A tryptophan set between the two cysteines of a Cys-Pro-Trp-Cys motif marked one edge of the binding site on this target, a glutaredoxin domain-containing protein from unclassified bacteria. The binder was a 117-residue nanobody, numbered here sequentially along its chain and not by an antibody scheme. All structures and effects described below came from computational prediction, and none was confirmed by experiment.

Target sequence: MKKIIIYSASWCPWCRKMKEFLNKLNLEYEERDVDQNLEWRNELFQKTGQMGIPVTIVIDNNDKEHLIIGYDPASLMEIISQEKNG

Starting nanobody: DVQLVESGGGVVQPGGSLRLSCVASGYADSIDGTGWYRQAPGKEREKVAHITLDGRPYYADSAKGRFTISRDESKNTVYLQMNSLRPEDTAAYYCRAFDLEEGAFYWGQGTLVTVSS

A model of the two together, with the target as the first chain:
């Protein structure tokens, strides 16, 4: 796993929960606050076709992007487990 | 500490419908990402659908348009409504949940769905 990006905003409780889960796993991530940068808001829409947050992007060791829309710790764990085994 | 019990499987004709239920007991407050998987004879287990705590459903391509996942929080139950069933939907269906505190997945024991004429 090379990189984790989370699109978030400070008012978003589910974003906070997703960040708390990442912190619990000791995973580093880049936070992109969509209220602080309009380019990140546009990027979110281009990548996902919607404006809802959180959205977590995991870039694996093969440079493949995995999109996780919403608060979904289970999907994050699936991605991480597949990479450790392979 | 978390137990998942599936129900609602059975034998139906092609074109029929079934509603599967997955009831979580124990410390359900730490459970996220409840979903349905299936395994047909001779095939690998595959995801069918899951629903997040923030209410977002996800569907595998094989389920889109025919299956609907939903949650009733008052009953700690996740449902899979399966419509327009086909013989290739014949499988053992398993509920899976993720425990946020333990960081572990839990599986139910499965419910059989048979679609045959």
């Amino acid at each position: 796993m090379k990189k984790i990006i989370i699109y978030s905003a400070s008012w978003c409780p589910w974003c906070r929960k997703m960040k708390e889960f990442l912190n619990k796993l000791n995973l580093e991530y880049e936070e992109r606050d969509v209220d602080q940068n309009l380019e990140w808001r546009n990027e979110l829409f281009q990548k996902t076709g919607q404006m809802g947050i959180p959205v977590t992007i995991v870039i694996d060791n093969n440079d493949k992007e995995h999109l996780i829309i919403g608060y979904d710790p289970a999907s994050l764990m699936e991605i991480i487990s597949q990479e450790k085994n392979g | 500490d978390v137990q998942l019990v599936e129900s609602g499987g059975g034998v139906v004709q092609p074109g029929g419908s079934l509603r599967l239920s997955c009831v979580a007991s124990g410390y359900a407050d730490s459970i996220d990402g409840t979903g349905w998987y299936r395994q047909a004879p001779g095939k690998e287990r595959e995801k069918v659908a899951h629903i997040t705590l923030d209410g977002r459903p996800y569907y595998a391509d094989s389920a889109k348009g025919r299956f609907t996942i939903s949650r009733d929080e008052s009953k700690n139950t996740v449902y899979l409504q399966m419509n327009s069933l086909r013989p290739e939907d014949t499988a053992a269906y398993y509920c899976r949940a993720f425990d946020l505190e333990e960081g572990a997945f839990y599986w139910g024991q499965g419910t059989l769905v048979t679609v045959s004429s």

That tryptophan, the target's Trp14, lay beside a stretch running from Ile69 to Asp72, which the nanobody's CDR2 covered. CDR3 rested on a helical surface that included the target's Phe21, Lys24, Pro73, Ala74 and Met77, while the framework reached toward its Glu78. Each variant was built on the best design so far, called the baseline, and compared with it.

The first variant combined Asp32Glu in CDR1 with His50Leu in CDR2, and its predicted affinity decreased. Asp32 had touched the target's Pro73 while lying near the like charge of its Asp72, and His50 had hydrogen-bonded to that aspartate. Glutamate kept the unfavorable charge and leucine could not supply the bond, so either may have contributed. The model found no reliable placement for this variant.

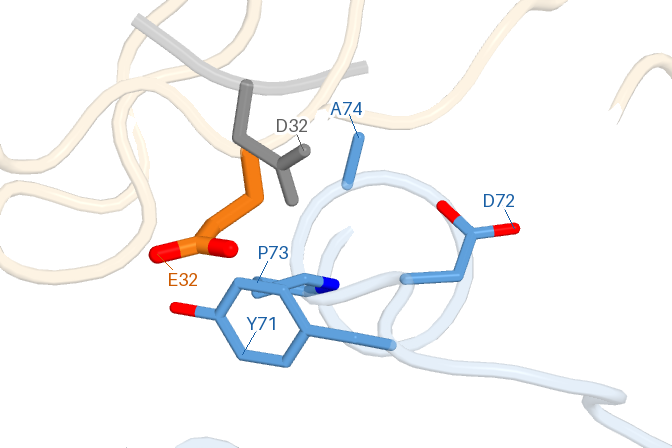
Asp32Glu overlaid on the baseline pose near target residues Tyr71 to Ala74, with the old side chain gray, the new one orange and the target's residues blue. Here and below, any dashes link polar atoms that lie close in one sampled model; a bond that most other predictions lack is treated as absent in the text.

Together, Thr52Arg and Leu53Phe in CDR2 and Arg96Phe in CDR3 reduced predicted binding. Thr52 had rested against the target's Tyr71 and Asp72, Leu53 against its Trp14 and Tyr71, and Arg96 had formed a salt bridge with its Glu78. The new pose was uncertain, but crowding in CDR2 and removal of the charge pair were both plausible causes.

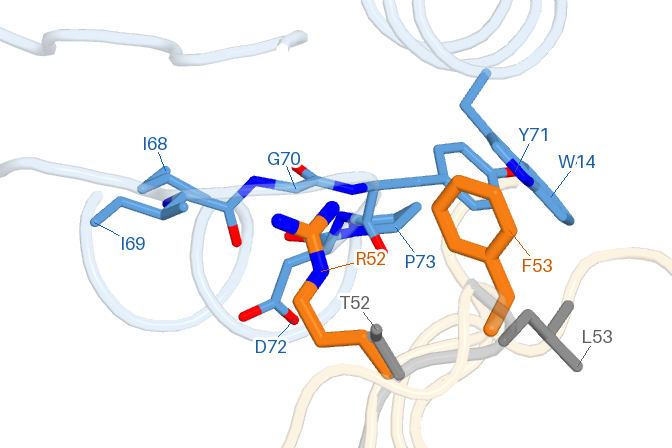
Thr52Arg and Leu53Phe overlaid on the baseline pose, near the target's Trp14 and Ile68 to Pro73.

When Asp32Ser and Thr52Tyr were introduced, modelled binding weakened. Serine removed the negative charge near the target's Asp72, which might have been expected to help. Tyrosine, however, put a large ring where a small threonine had met the target's Tyr71 and Asp72. Without a dependable structure, a steric cost remained only an inference.

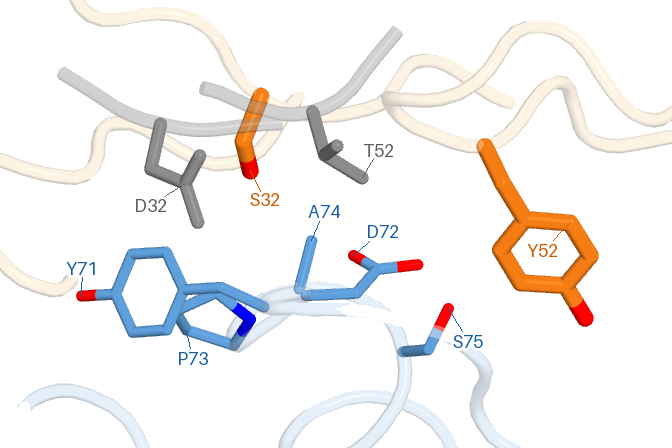
Asp32Ser and Thr52Tyr beside target residues Tyr71 to Ser75.

The CDR3 pair Leu100Val and Phe105Trp amounted to a neutral change in predicted binding. Like leucine, Val100 lay against the target's Phe21 and Pro73 and hydrogen-bonded through its backbone to Lys24. Trp105 kept the contact with the target's Ala74 but exchanged Met77 for Glu78. These nonpolar replacements appeared to be tolerated as a pair, and the starting design remained the baseline.

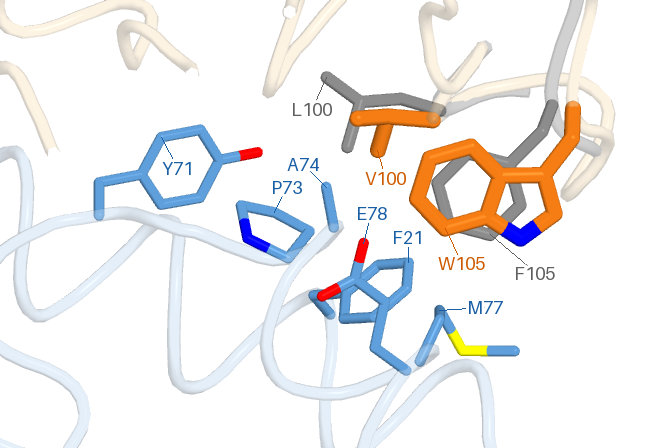
Leu100Val and Phe105Trp with the target's Phe21, Pro73, Ala74, Met77 and Glu78.

With Arg56Pro in CDR2 and Arg96Asn in CDR3, computed affinity fell. Arg56 had lain against the target's Ile69, and proline would both shorten that reach and constrain the backbone. Asparagine was too short and lacked the charge to replace the salt bridge from Arg96 to the target's Glu78. No convincing complex emerged to distinguish these explanations.

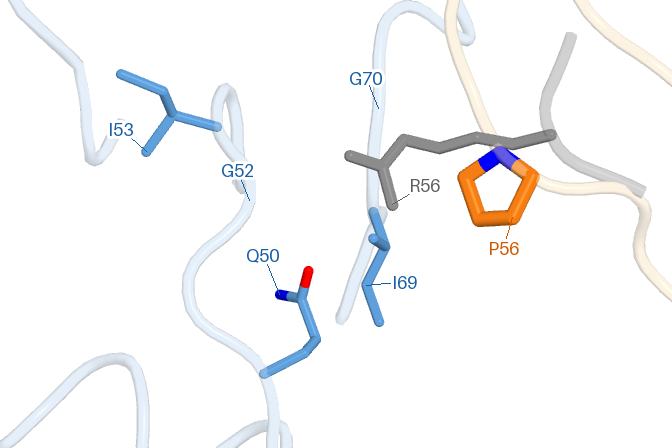
Arg56Pro overlaid on the baseline pose near the target's Gln50, Ile69 and Gly70.

The effect of Phe98Glu and Phe105Val, both in CDR3, was to reduce predicted binding. Phe98 had spanned the target's Phe21, Pro73, Ala74 and Met77, with Phe105 also covering Ala74 and Met77. The variant could not be placed with confidence. A carboxylate probably suited this hydrophobic patch poorly, and valine offered less surface to cover it.

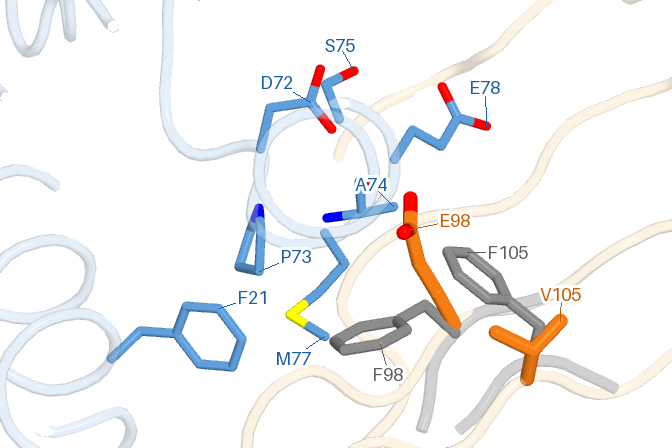
Phe98Glu and Phe105Val overlaid on the baseline pose, facing the target's Phe21, Pro73, Ala74 and Met77.

Introducing Leu53Met, Leu100Tyr and Phe105Leu weakened modelled binding. The original side chains had all made nonpolar contacts with the target: Leu53 at Trp14 and Tyr71, Leu100 at Phe21 and Pro73, and Phe105 at Ala74 and Met77. The replacements were also largely hydrophobic, so shape may have mattered. The pose was unresolved, and the old contacts did not identify a cause.

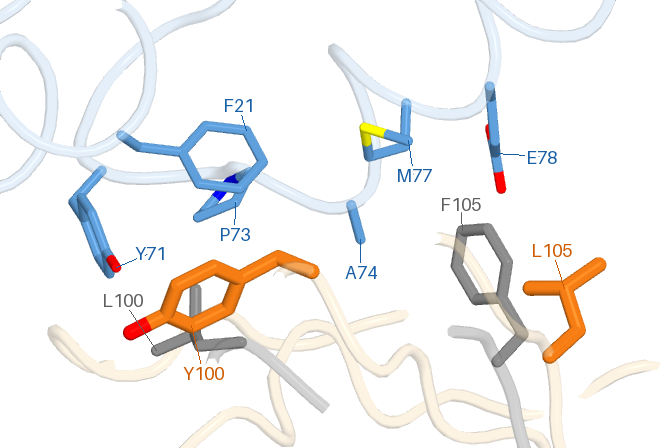
Leu100Tyr and Phe105Leu near the target's Phe21, Pro73, Ala74 and Met77.

Asp32Thr with Leu100Phe came out as a predicted improvement and became the baseline. Thr32 made no consistent target contact but removed the like charge beside the target's Asp72. Phe100 kept the backbone hydrogen bond to the target's Lys24 without reproducing the leucine's packing. Elsewhere, the nanobody's Glu101 gained a salt bridge to Lys24, and its Leu53 shifted from the target's Trp14 to Pro73 and formed a backbone-to-backbone hydrogen bond with Tyr71. Charge relief and this resettling could explain the gain, although neither substitution was tested alone.

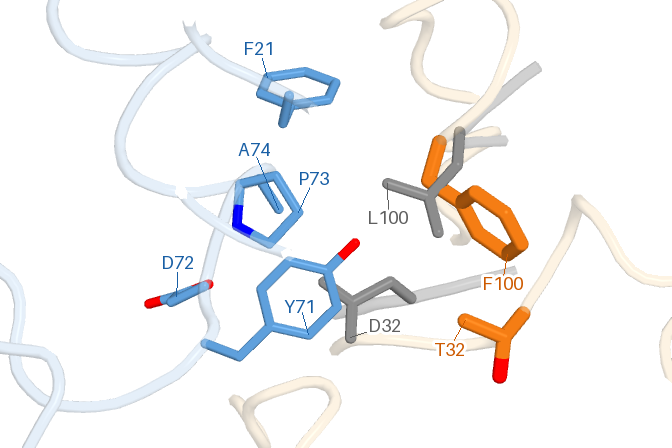
Leu100Phe and Asp32Thr with the target's Phe21 and Tyr71 to Ala74.

For the variant carrying Tyr58Glu in CDR2 and Arg96Leu in CDR3, predicted affinity decreased sharply. In the baseline, Tyr58 hydrogen-bonded to the backbone of the target's Ile69, and Arg96 paired with its Glu78. No trustworthy pose remained. Leucine could not form a salt bridge, and glutamate brought extra negative charge toward an already acidic site, so both substitutions were suspect.

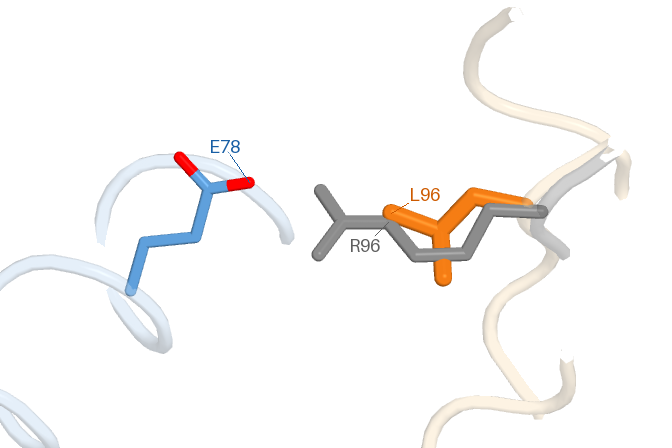
Arg96Leu overlaid on the baseline pose next to the target's Glu78.

Thr34Met in CDR1 and Tyr58Trp in CDR2 together cut predicted binding substantially. Thr34 had only grazed the target's Ala74, and methionine may have needed more room than was available. Tryptophan preserved an aromatic ring at position 58 but lacked the hydroxyl that probably bonded to the backbone of the target's Ile69. The model left the variant's orientation in doubt.

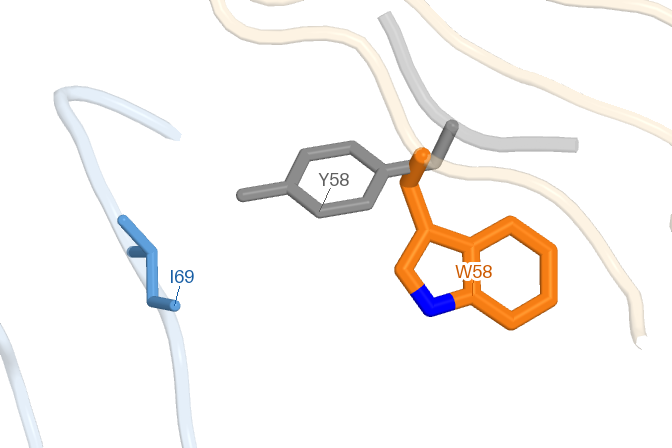
Tyr58Trp beside the target's Ile69.

When Tyr58Val, Glu101Tyr and Phe105Asn were introduced, modelled binding weakened greatly. Valine could not replace the hydrogen bond to the target's Ile69, tyrosine could not preserve the CDR3 salt bridge to its Lys24, and asparagine put a polar group where Phe105 had covered its Ala74, Met77 and Glu78. With no settled structure, the loss could not be divided among them.

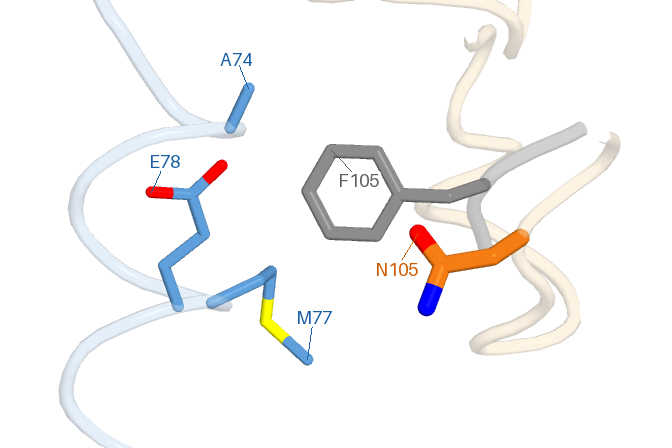
Phe105Asn facing the target's Ala74, Met77 and Glu78.

Thr52Asn in CDR2 with Gly103Leu in CDR3 gave a predicted improvement, and both were carried forward. Thr52 had simply leaned on the target's Asp72, whereas Asn52 packed against Tyr71 and Asp72 and hydrogen-bonded to both, reaching Tyr71 at its backbone. Gly103 had scarcely reached the target's Phe21 and Met77, but Leu103 covered Phe21, Lys24 and Leu25. A compact amide seemed to suit the polar loop, and a hydrophobic side chain the exposed helix face.

Neighboring contacts shifted too. The nanobody's Thr32 met the target's Pro73, and Phe100 met Phe21. Leu53 returned to the target's Trp14, giving up Pro73 and its backbone bond to Tyr71, while the nanobody's Asp54 lost contact with Gly70.

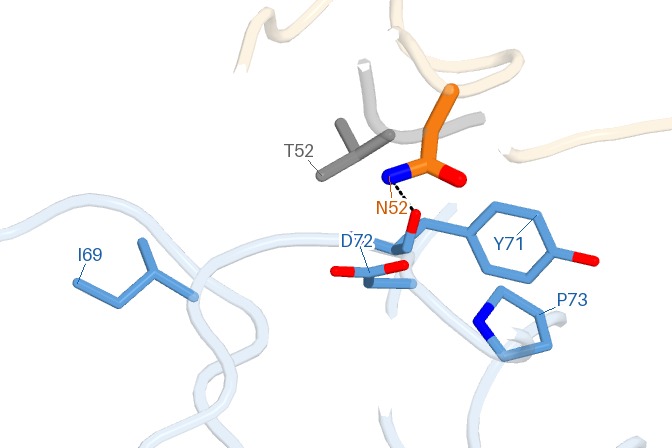
Thr52Asn with the target's Ile69, Tyr71, Asp72 and Pro73.

The affinity computed for the Phe98Ser and Phe100Asp variant dropped steeply. Both nanobody rings had touched the target's Phe21, and Phe98 had also covered its Pro73, Ala74 and Met77. The variant had no credible docked arrangement. As with the earlier glutamate at position 98, polar side chains probably failed to replace the hydrophobic packing there.

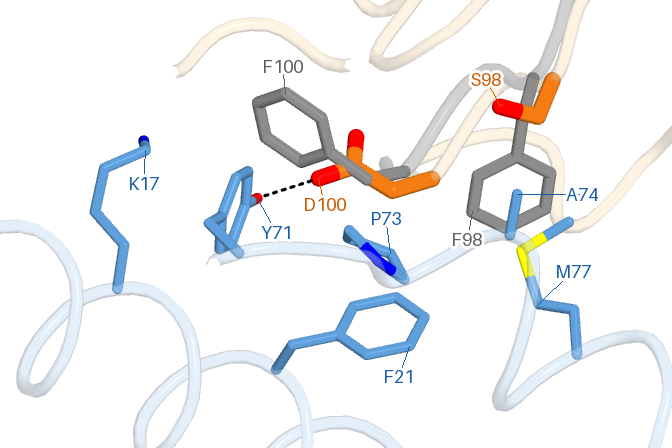
Phe100Asp and Phe98Ser near the target's Phe21, Pro73, Ala74 and Met77.

Making Asn52Ser, Leu53Arg and Arg56Leu in CDR2 reduced predicted binding by a large margin. Serine had less reach for the hydrogen bonds that Asn52 had made to the target's Tyr71 and Asp72. Arginine brought bulk and charge to the position facing its Trp14 and Tyr71, and leucine replaced the long side chain lying on its Ile69. These were possible causes only, since the binding mode was uncertain.

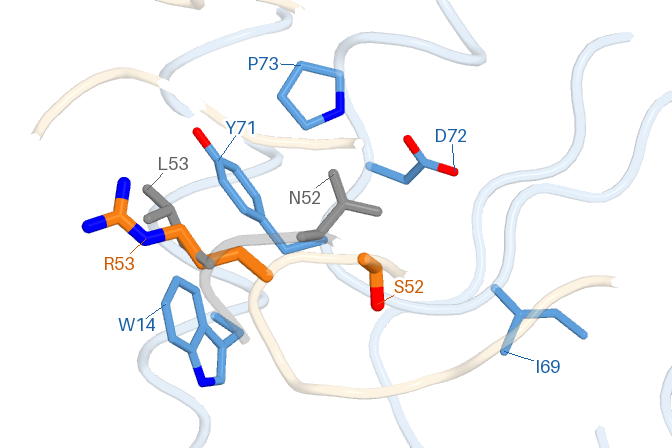
Asn52Ser and Leu53Arg with the target's Trp14, Ile69, Tyr71 and Asp72.

Once Ile31Val in CDR1 and Asp54Glu in CDR2 were introduced, modelled binding was much weaker. Neither residue at position 31 made a lasting target contact. Glu54 kept the aspartate's packing on the target's Trp14 and Tyr71 and its bond to the Tyr71 backbone, and added Gly70. Around it, the nanobody's Thr32 left the target's Pro73, and Asn52 left Tyr71 to bond with the Ile69 backbone. The nanobody's His50 and Leu53 gained hydrogen bonds to the target's Ser75 and Tyr71, respectively. These exchanges did not explain so large a loss.

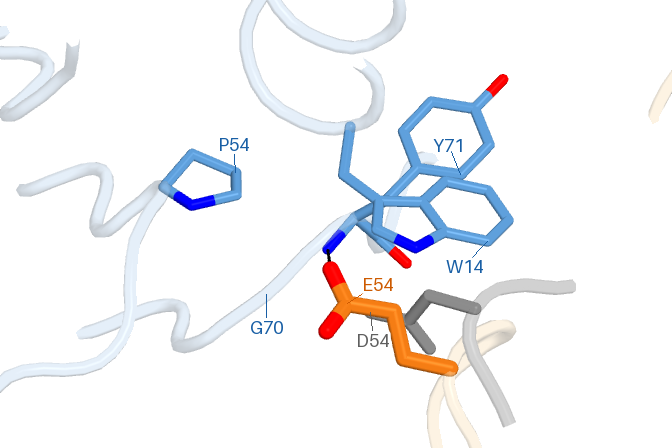
Asp54Glu beside the target's Trp14, Pro54, Gly70 and Tyr71.

Leu53Gly, Phe100Val and Leu103Val added up to a predicted improvement and formed the new baseline. Gly53 only brushed the target's Trp14 and Tyr71, where leucine had packed. Val100 touched the target's Pro73 as well as Phe21, and Val103 added Met77 to the existing contacts with Phe21, Lys24 and Leu25. The nanobody's Asn52 traded its hydrogen bonds to the target's Tyr71 and Asp72 for one to the Ile69 backbone. Smaller side chains may have let the loops settle more closely, but no single substitution could be credited.

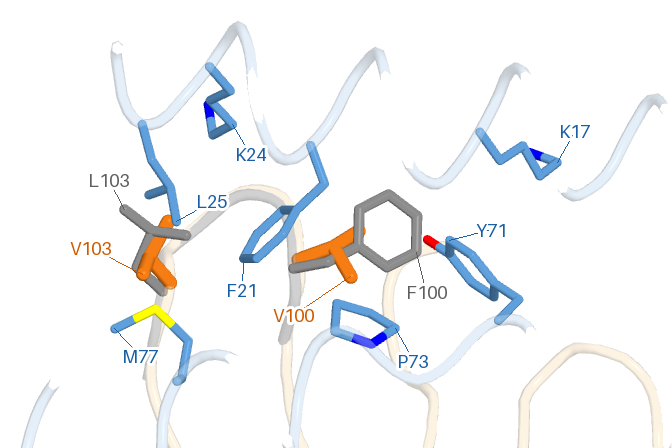
Leu103Val and Phe100Val among the target's Phe21, Lys24, Leu25, Pro73 and Met77.

The Thr32Ser, Gly53Leu and Glu101Asp variant's predicted affinity decreased. Ser32 only skimmed the target's Tyr71 and Pro73, where threonine had packed against Pro73. Asp101 kept the backbone bond to the target's Lys24 but lost the salt bridge, presumably because it was shorter. Leu53 regained the target's Trp14 and Tyr71, and Asn52 switched its hydrogen bonds from Ile69 back to Tyr71 and Asp72. Those restored contacts apparently did not compensate.

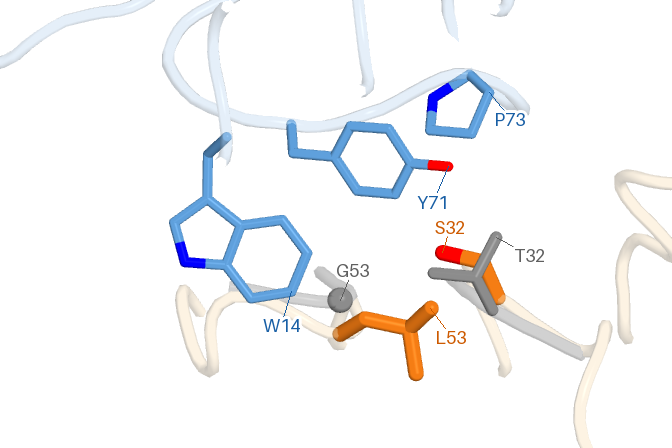
Gly53Leu and Thr32Ser near the target's Trp14, Tyr71 and Pro73.

The best design overall therefore carried Asp32Thr, Thr52Asn, Leu53Gly, Leu100Val and Gly103Val relative to the start. It was predicted to bind far better than the starting nanobody, with a confidently modelled interface.

Final nanobody: DVQLVESGGGVVQPGGSLRLSCVASGYADSITGTGWYRQAPGKEREKVAHINGDGRPYYADSAKGRFTISRDESKNTVYLQMNSLRPEDTAAYYCRAFDVEEVAFYWGQGTLVTVSS

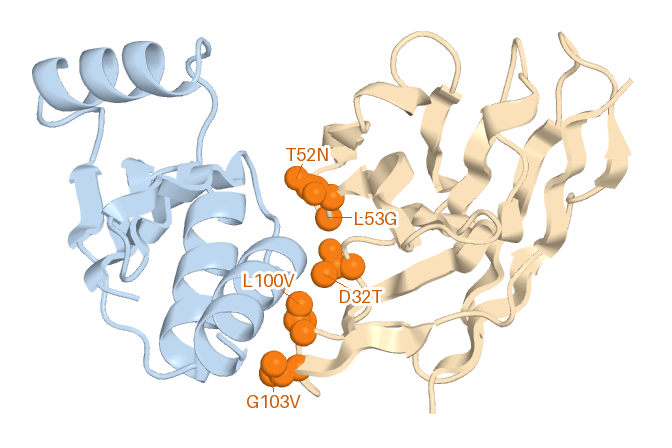
The final complex, with the target pale blue, the nanobody pale orange and the side chains that differ from the start shown as orange spheres.

Although substitutions were always tested in combination, the predictions favored a consistent arrangement. The target's hydrophobic surface at Phe21, Leu25, Pro73, Ala74 and Met77 was best covered by aromatic rings at nanobody positions 98 and 105, alongside compact valines at 100 and 103. The charges bordering it were best met by long, oppositely charged side chains: Arg96 and Lys47 for the target's Glu78, supported by a hydrogen bond from Tyr37, and Glu101 for its Lys24.

Along the target's Ile69 to Asp72, the predictions favored the nanobody's His50, Asn52 and Asp54 for hydrogen bonding, Arg56 for packing and tyrosine retained at 58. They also favored a neutral threonine at 32 and, with the two valines present, glycine at 53. The changes to avoid, as modelled, were an acid at position 32, bulky residues at 52, a longer acid at 54, removal of either Arg96 or Glu101, and polar side chains on the hydrophobic patch.